The surface this binder covers on its target, the protein with UniProt accession A7UA95, combines a helical face with a long neighboring stretch of loops and short strands. Hydrophobic side chains lie among polar and charged ones, and the 80-residue minibinder meets them mainly with its β-sheet.

Target sequence: ASLSLLSISDLVPDLQFIFFWMSNAIEILYFIQQKSPAYMQTIELMDDKAGSKESLLSATISANEEAMTILEEVIMYTFQQCVYYITKTLYVVLPGLLDCNPFGTEPSSEQCRRAAGVCVCAVCVMPEAVRRVVSVFQTTSDLLQQYQVHSEIQSQMFAYLFFFTNVSLFNQLIDKGPARGWFQRSRVLQIQASVKILLDWAKGAGHNHLAQKFFAKFCSTVTILASPPQQLSQMSWKALCAEHPSLKPVQLHRILTQYQLMAELGPLPIWQPSSEDEAYIYRTVDLLESFENH

Starting binder: SMTYYVIIRTDNPEDLERIAERLRELAREMGLRVEEVIRQGDYLLVIIKGTPEQVERFRREVEEWLKSQGIDARVVVLEV

Predicted structure:
Amino acid sequence: ASLSLLSISDLVPDLQFIFFWMSNAIEILYFIQQKSPAYMQTIELMDDKAGSKESLLSATISANEEAMTILEEVIMYTFQQCVYYITKTLYVVLPGLLDCNPFGTEPSSEQCRRAAGVCVCAVCVMPEAVRRVVSVFQTTSDLLQQYQVHSEIQSQMFAYLFFFTNVSLFNQLIDKGPARGWFQRSRVLQIQASVKILLDWAKGAGHNHLAQKFFAKFCSTVTILASPPQQLSQMSWKALCAEHPSLKPVQLHRILTQYQLMAELGPLPIWQPSSEDEAYIYRTVDLLESFENH
Amino acid sequence: SMTYYVIIRTDNPEDLERIAERLRELAREMGLRVEEVIRQGDYLLVIIKGTPEQVERFRREVEEWLKSQGIDARVVVLEV
Repeated sequence: ASLSLLSISDLVPDLQFIFFWMSNAIEILYFIQQKSPAYMQTIELMDDKAGSKESLLSATISANEEAMTILEEVIMYTFQQCVYYITKTLYVVLPGLLDCNPFGTEPSSEQCRRAAGVCVCAVCVMPEAVRRVVSVFQTTSDLLQQYQVHSEIQSQMFAYLFFFTNVSLFNQLIDKGPARGWFQRSRVLQIQASVKILLDWAKGAGHNHLAQKFFAKFCSTVTILASPPQQLSQMSWKALCAEHPSLKPVQLHRILTQYQLMAELGPLPIWQPSSEDEAYIYRTVDLLESFENH
Repeated sequence: SMTYYVIIRTDNPEDLERIAERLRELAREMGLRVEEVIRQGDYLLVIIKGTPEQVERFRREVEEWLKSQGIDARVVVLEV
């Protein structure tokens, strides 16, 4: 029953309801924050004939603090509900990025074909699997704009969606990649192109900085795997760590092991961990990422 | 300098070797750095580094050559 709600379009009415209440709570919280000093000043100017001015001021402060606490809890709860529904859909569609071929058949638009059978824009070659992922991000963006949600909350939501995307794709690649052939050179280049389409969406939507920060681990992994063997084999472990700080030593070691195997670079290790990292390259408890933000 | 994937797909895979040879010649003539040329069934993936202007000129030259040879192929350019 709940699995039948895997399309983002099926969830829009529920999301509209939640965004409506979240937006209202934010606006009321903002109103209290902006108007409270003026109201407190009005109390200070009151004629204190009965000596009640101090008690009224204290009660007003307490009521404002209580109201703001309640509103913050409503905002947090509605935010968490939005994220829950959106990520439930995103979890279902993200694996398709690892299996699709963005270099595949025809552009989806007849108009792109008539331009001499050449498509020069990434949108015209977007495979269905990538389109489904982009649609989740785009629908979220449209709803946030429709309800005029405060920019800080919008940033927090996209930060979490990129984090979720990062963890989901990274964990599946590490866990299932050997069996699925996802470390093969041709496959990695296809994955890189698919990820670039999502990153281009993020840049065009004004979220490039959030994608750079929160989608970093998977993107670093793909960048390493896509590197030509002559180029990568000349880079030291230290240089790779410096270029890819989002990767833990056990993760980098696993990626390089898979790379060496698939590129047929022989059995002898090419990359020697620094002495600092040597203790950590076999910490299997650190291999996969948690969906819970620590 | 940026990295571009130039994908050339044709209904006649026997043409791909001739296309690959021409692409290497054209890139050399233009001074473009070709990182890889990968053949996968009915398409070529050419990985090049260059400026957007160099890559656009490369694309136009490839399209013109394909038309001159009567090769029905599709050329897609992706910045990576």

Every structure and outcome here reflects a computational prediction of the interface, not a laboratory measurement. Each candidate is made from and compared with the template, the best design so far.

## Position 45

Would L45K disrupt binding to the target? Yes, predicted binding is severely disrupted. The binder's L45, on strand 3, rests against target F103 and L189, whereas the lysine variant cannot be placed reliably on the target. Burying a charge between hydrophobic groups is the likely cost. The starting design remains the template.

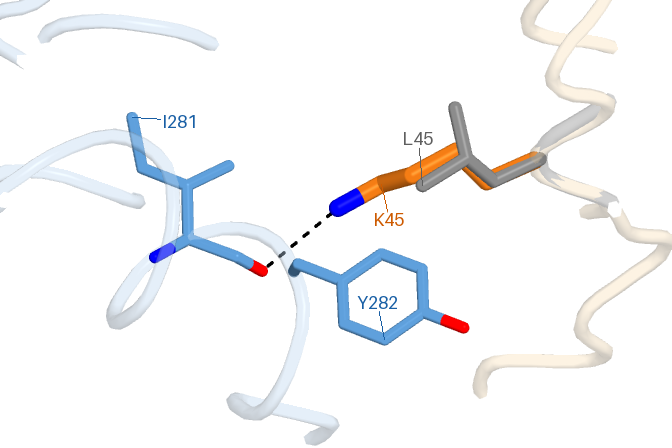
L45K, with the old binder overlaid on the new pose, the old side chain gray, the new one orange, and target I281 and Y282 blue. The close-ups each come from a single predicted structure, whose polar contacts are dashed; some don't hold up in repeat predictions, and the text doesn't count them.

## Position 78

Would you keep the L78F variant or drop it? Either way; predicted binding hardly shifts. On strand 4, leucine touches target F103 and A122, while phenylalanine reaches target P102, F103, V125 and I197. The larger ring seems to fit without a net benefit, so the template stays.

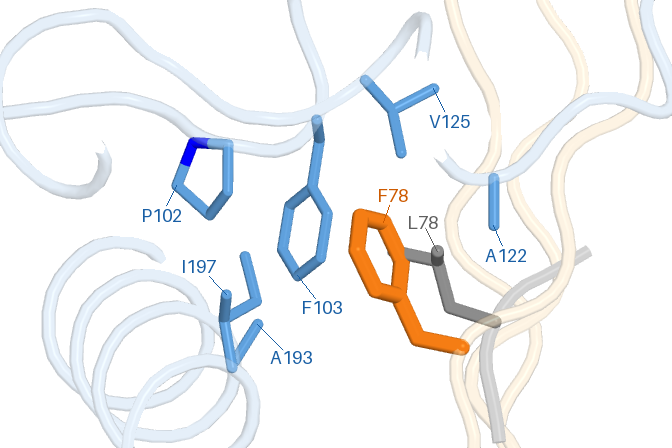
L78F among target P102, F103, A122, V125, A193 and I197.

## Positions 7 and 49

I7V+K49T: good idea or bad idea for binding? Neither, really; modelled binding holds steady. On strand 1, valine keeps isoleucine's contact with target F103, and neither residue at binder position 49, on strand 3, touches the target consistently. The pose shifts, trading some contacts for others, and the template is unchanged.

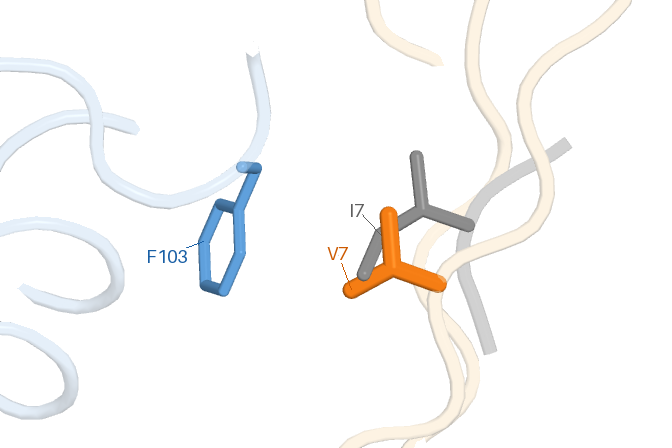
I7V beside target F103.

## Position 40

Would Q40E disrupt binding? No, it slightly enhances predicted binding. On strand 2, glutamine only grazes target S186, but glutamate settles against it and forms a hydrogen bond as the pose shifts. A carboxylate is a good acceptor for a serine hydroxyl, which may explain the gain. Q40E enters the template.

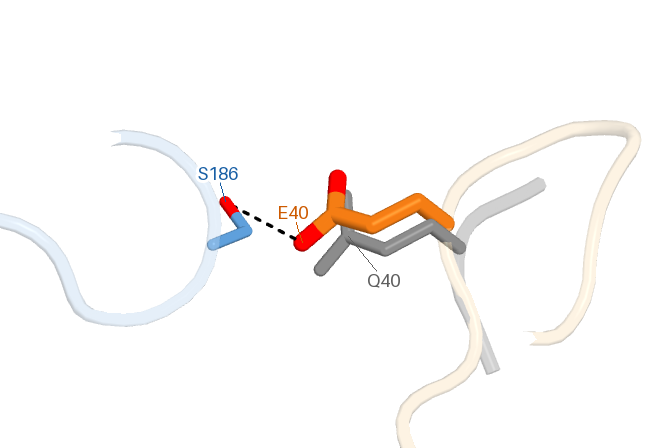
Q40E beside target S186.

## Position 45 again

Would you keep L45Y or drop it? Keep it; predicted binding improves greatly. Tyrosine preserves leucine's contacts with target F103 and L189, reaches target S186 and hydrogen-bonds to target Q190. A hydrophobic ring with a polar tip appears to suit this oily patch and its polar rim. The pose also shifts, bringing binder E36 and I47 against target P228. L45Y is carried forward.

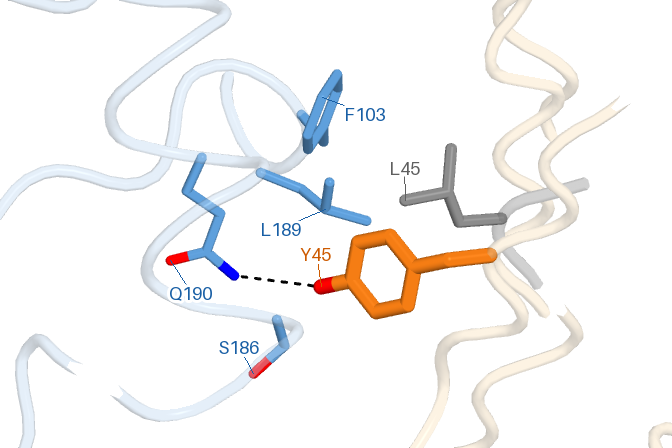
L45Y with target F103, S186, L189 and Q190.

## Positions 5 and 9

Is Y5L+R9Q a good idea or a bad one? A bad one; computed binding drops. On strand 1, binder Y5 lies against target L189 and Q192 and hydrogen-bonds to the latter, while leucine retains only L189. Neither residue at binder position 9 makes a lasting contact, so losing tyrosine is the likelier cause, though the pair leaves that unproven. The template stays.

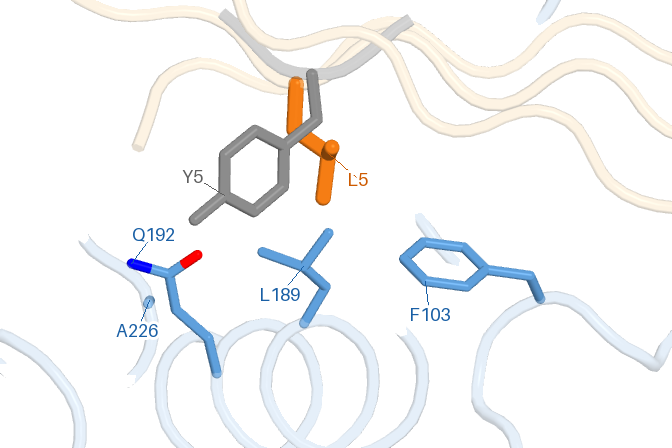
Y5L with target F103, L189, Q192 and A226.

## Positions 49, 59, 67 and 78

Would K49T+R59E+K67E+L78F disrupt binding? No, predicted binding is slightly enhanced. On helix 2, R59E replaces a like-charge encounter with target R113 by a salt bridge, and K67E keeps the contacts with target A115, A116 and V118. Binder F78 touches target F103, C124, A193 and K196, as leucine does in this template, while K49T gives up a glancing contact with target Q231. No single substitution can take the credit, and all four enter the template.

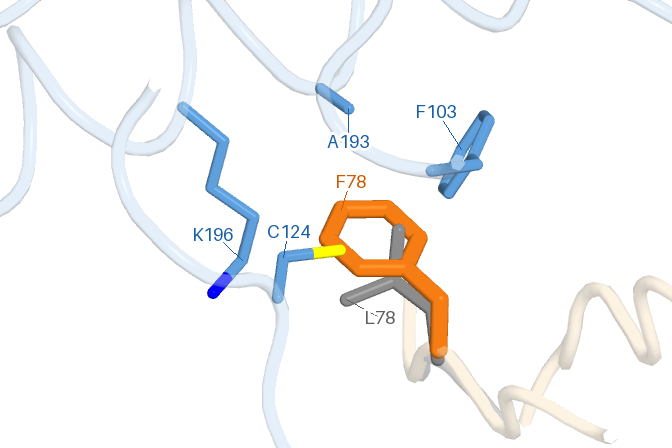
L78F with target F103, C124, A193 and K196.

## Positions 45 and 75

Would you keep Y45S+V75M or drop it? Drop it; predicted binding suffers. Serine loses tyrosine's packing and its hydrogen bond to target Q190, merely brushing target N101. On strand 4, binder V75 pairs backbone to backbone with target C119 and C121, but methionine pairs with target G117 and C119 in a shifted pose. The emptied patch, the slipped strand pairing or both could be responsible. The template is retained.

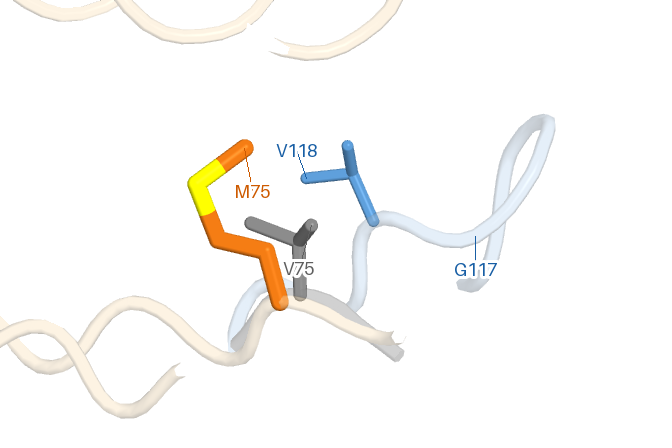
V75M near target G117 and V118, with the old binder overlaid on the new pose.

## Position 59

What about E59R: good idea or bad? Neither; predicted binding holds steady. Arginine trades the salt bridge with target R113 for a nearby like charge, yet still leans on target V120. This charge pair apparently matters little, perhaps because water screens it. The template keeps E59.

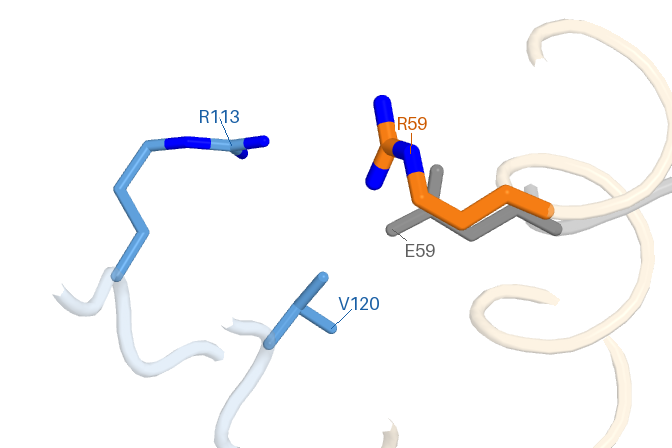
E59R with target R113 and V120.

## Positions 7, 47 and 67

Would I7V+I47V+E67K disrupt binding? No, it enhances modelled binding. Binder V7 still touches target F103, and the restored K67 keeps the contacts with target A115, A116 and V118. On strand 3, I47V loosens the contact with target L189 and only skims target P228. Elsewhere, binder Y43 and V76 gain contact with target F103, but the substituted residues' own contacts do not explain the improvement. All three substitutions are carried forward.

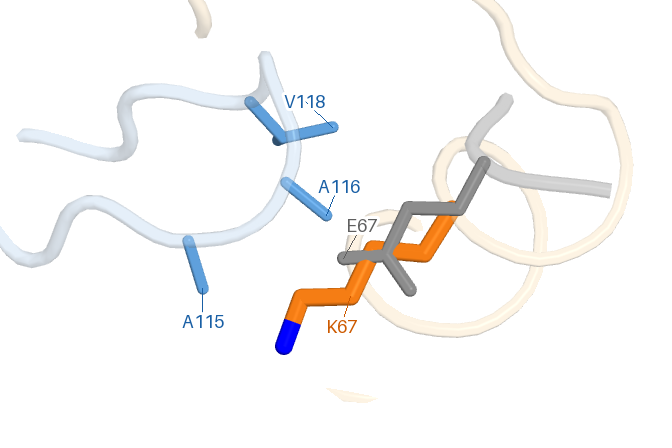
E67K with target A115, A116 and V118.

## Positions 40, 47 and 59

Is E40T+V47I+E59R one to keep or drop? Either way; computed binding barely moves. Threonine loses the hydrogen bond to target S186, isoleucine regains firm contact with target L189, and arginine gives up the salt bridge with target R113. These effects may be small or may offset one another. The template stays.

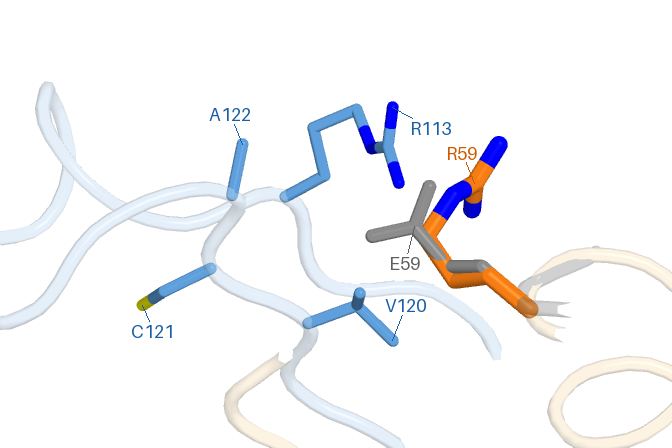
E59R with target R113, V120, C121 and A122.

## Position 43

Y43F: good idea or bad idea for binding? Neither, really; predicted affinity is about the same. On strand 3, removing the hydroxyl costs a hydrogen bond to target N101, but the ring stays against target F103 and also meets target G104. The hydroxyl therefore looks dispensable, though the template keeps Y43.

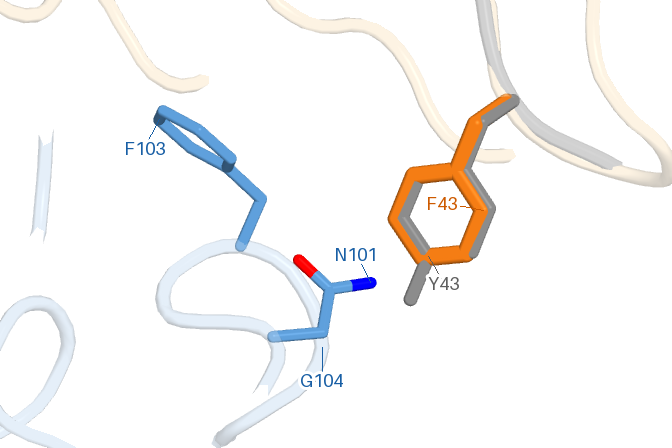
Y43F with target N101, F103 and G104.

## Tyrosine at position 59

Would E59Y disrupt binding? No, predicted binding looks undisturbed. Tyrosine cannot form the salt bridge with target R113, but it rests on target V120, as glutamate and arginine do. The position seems to tolerate large side chains regardless of charge. The template is unchanged.

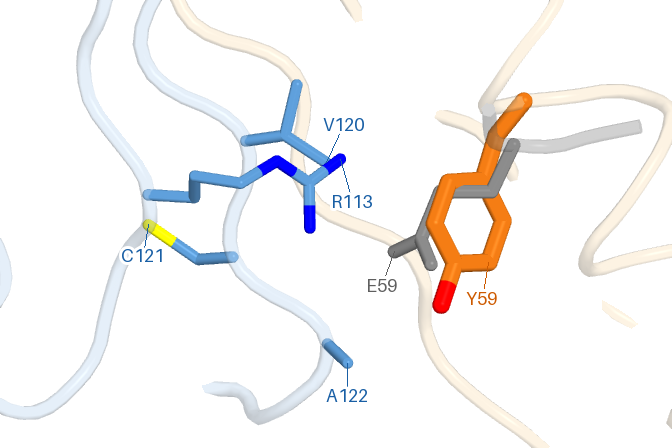
E59Y with target R113, V120, C121 and A122.

## Arginine at position 59

Would you keep or drop E59R on this template? Either way; expected binding doesn't noticeably shift. Contact with target V120 again survives while the salt bridge with target R113 gives way to like charges, supporting the inference that the bridge contributes little. E59 stays.

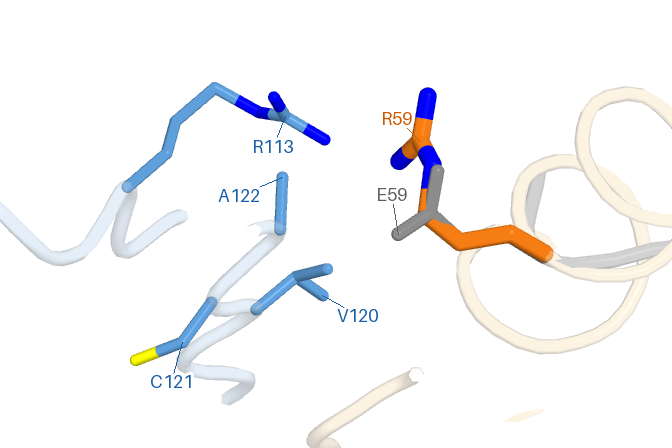
E59R beside target R113, V120, C121 and A122.

## What the target wants

The best design overall comes from the I7V+I47V+E67K candidate and is predicted to bind far better than the start, with a confidently modelled interface. Its net substitutions are I7V+Q40E+L45Y+I47V+K49T+R59E+L78F.

Final binder: SMTYYVVIRTDNPEDLERIAERLRELAREMGLRVEEVIREGDYLYVVITGTPEQVERFEREVEEWLKSQGIDARVVVFEV

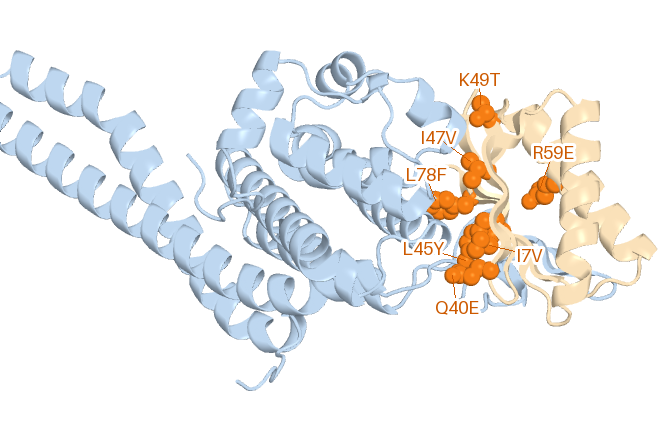
The final complex, with the target pale blue, the binder pale orange and side chains that differ from the start as orange spheres.

The predictions favor a hydrophobic sheet face over target F103 and L189, with polar groups reaching the rim. The clearest preference is tyrosine at binder position 45, which combines packing with a hydrogen bond to target Q190. Binder Y5 probably matters too, and E40 adds a little beside target S186. Binder position 7 accepts valine or isoleucine, 43 tyrosine or phenylalanine, and 78 leucine or phenylalanine.

Alongside this patch, the favored pose pairs the backbone of binder A73, V75 and V77 with target G117, C119 and C121, while helix 2 covers target V118 and V120. Charge at binder position 59 makes little predicted difference. The predictions argue most strongly against lysine at binder position 45, and also against combinations that shrink binder Y45 or Y5 or displace the strand pairing.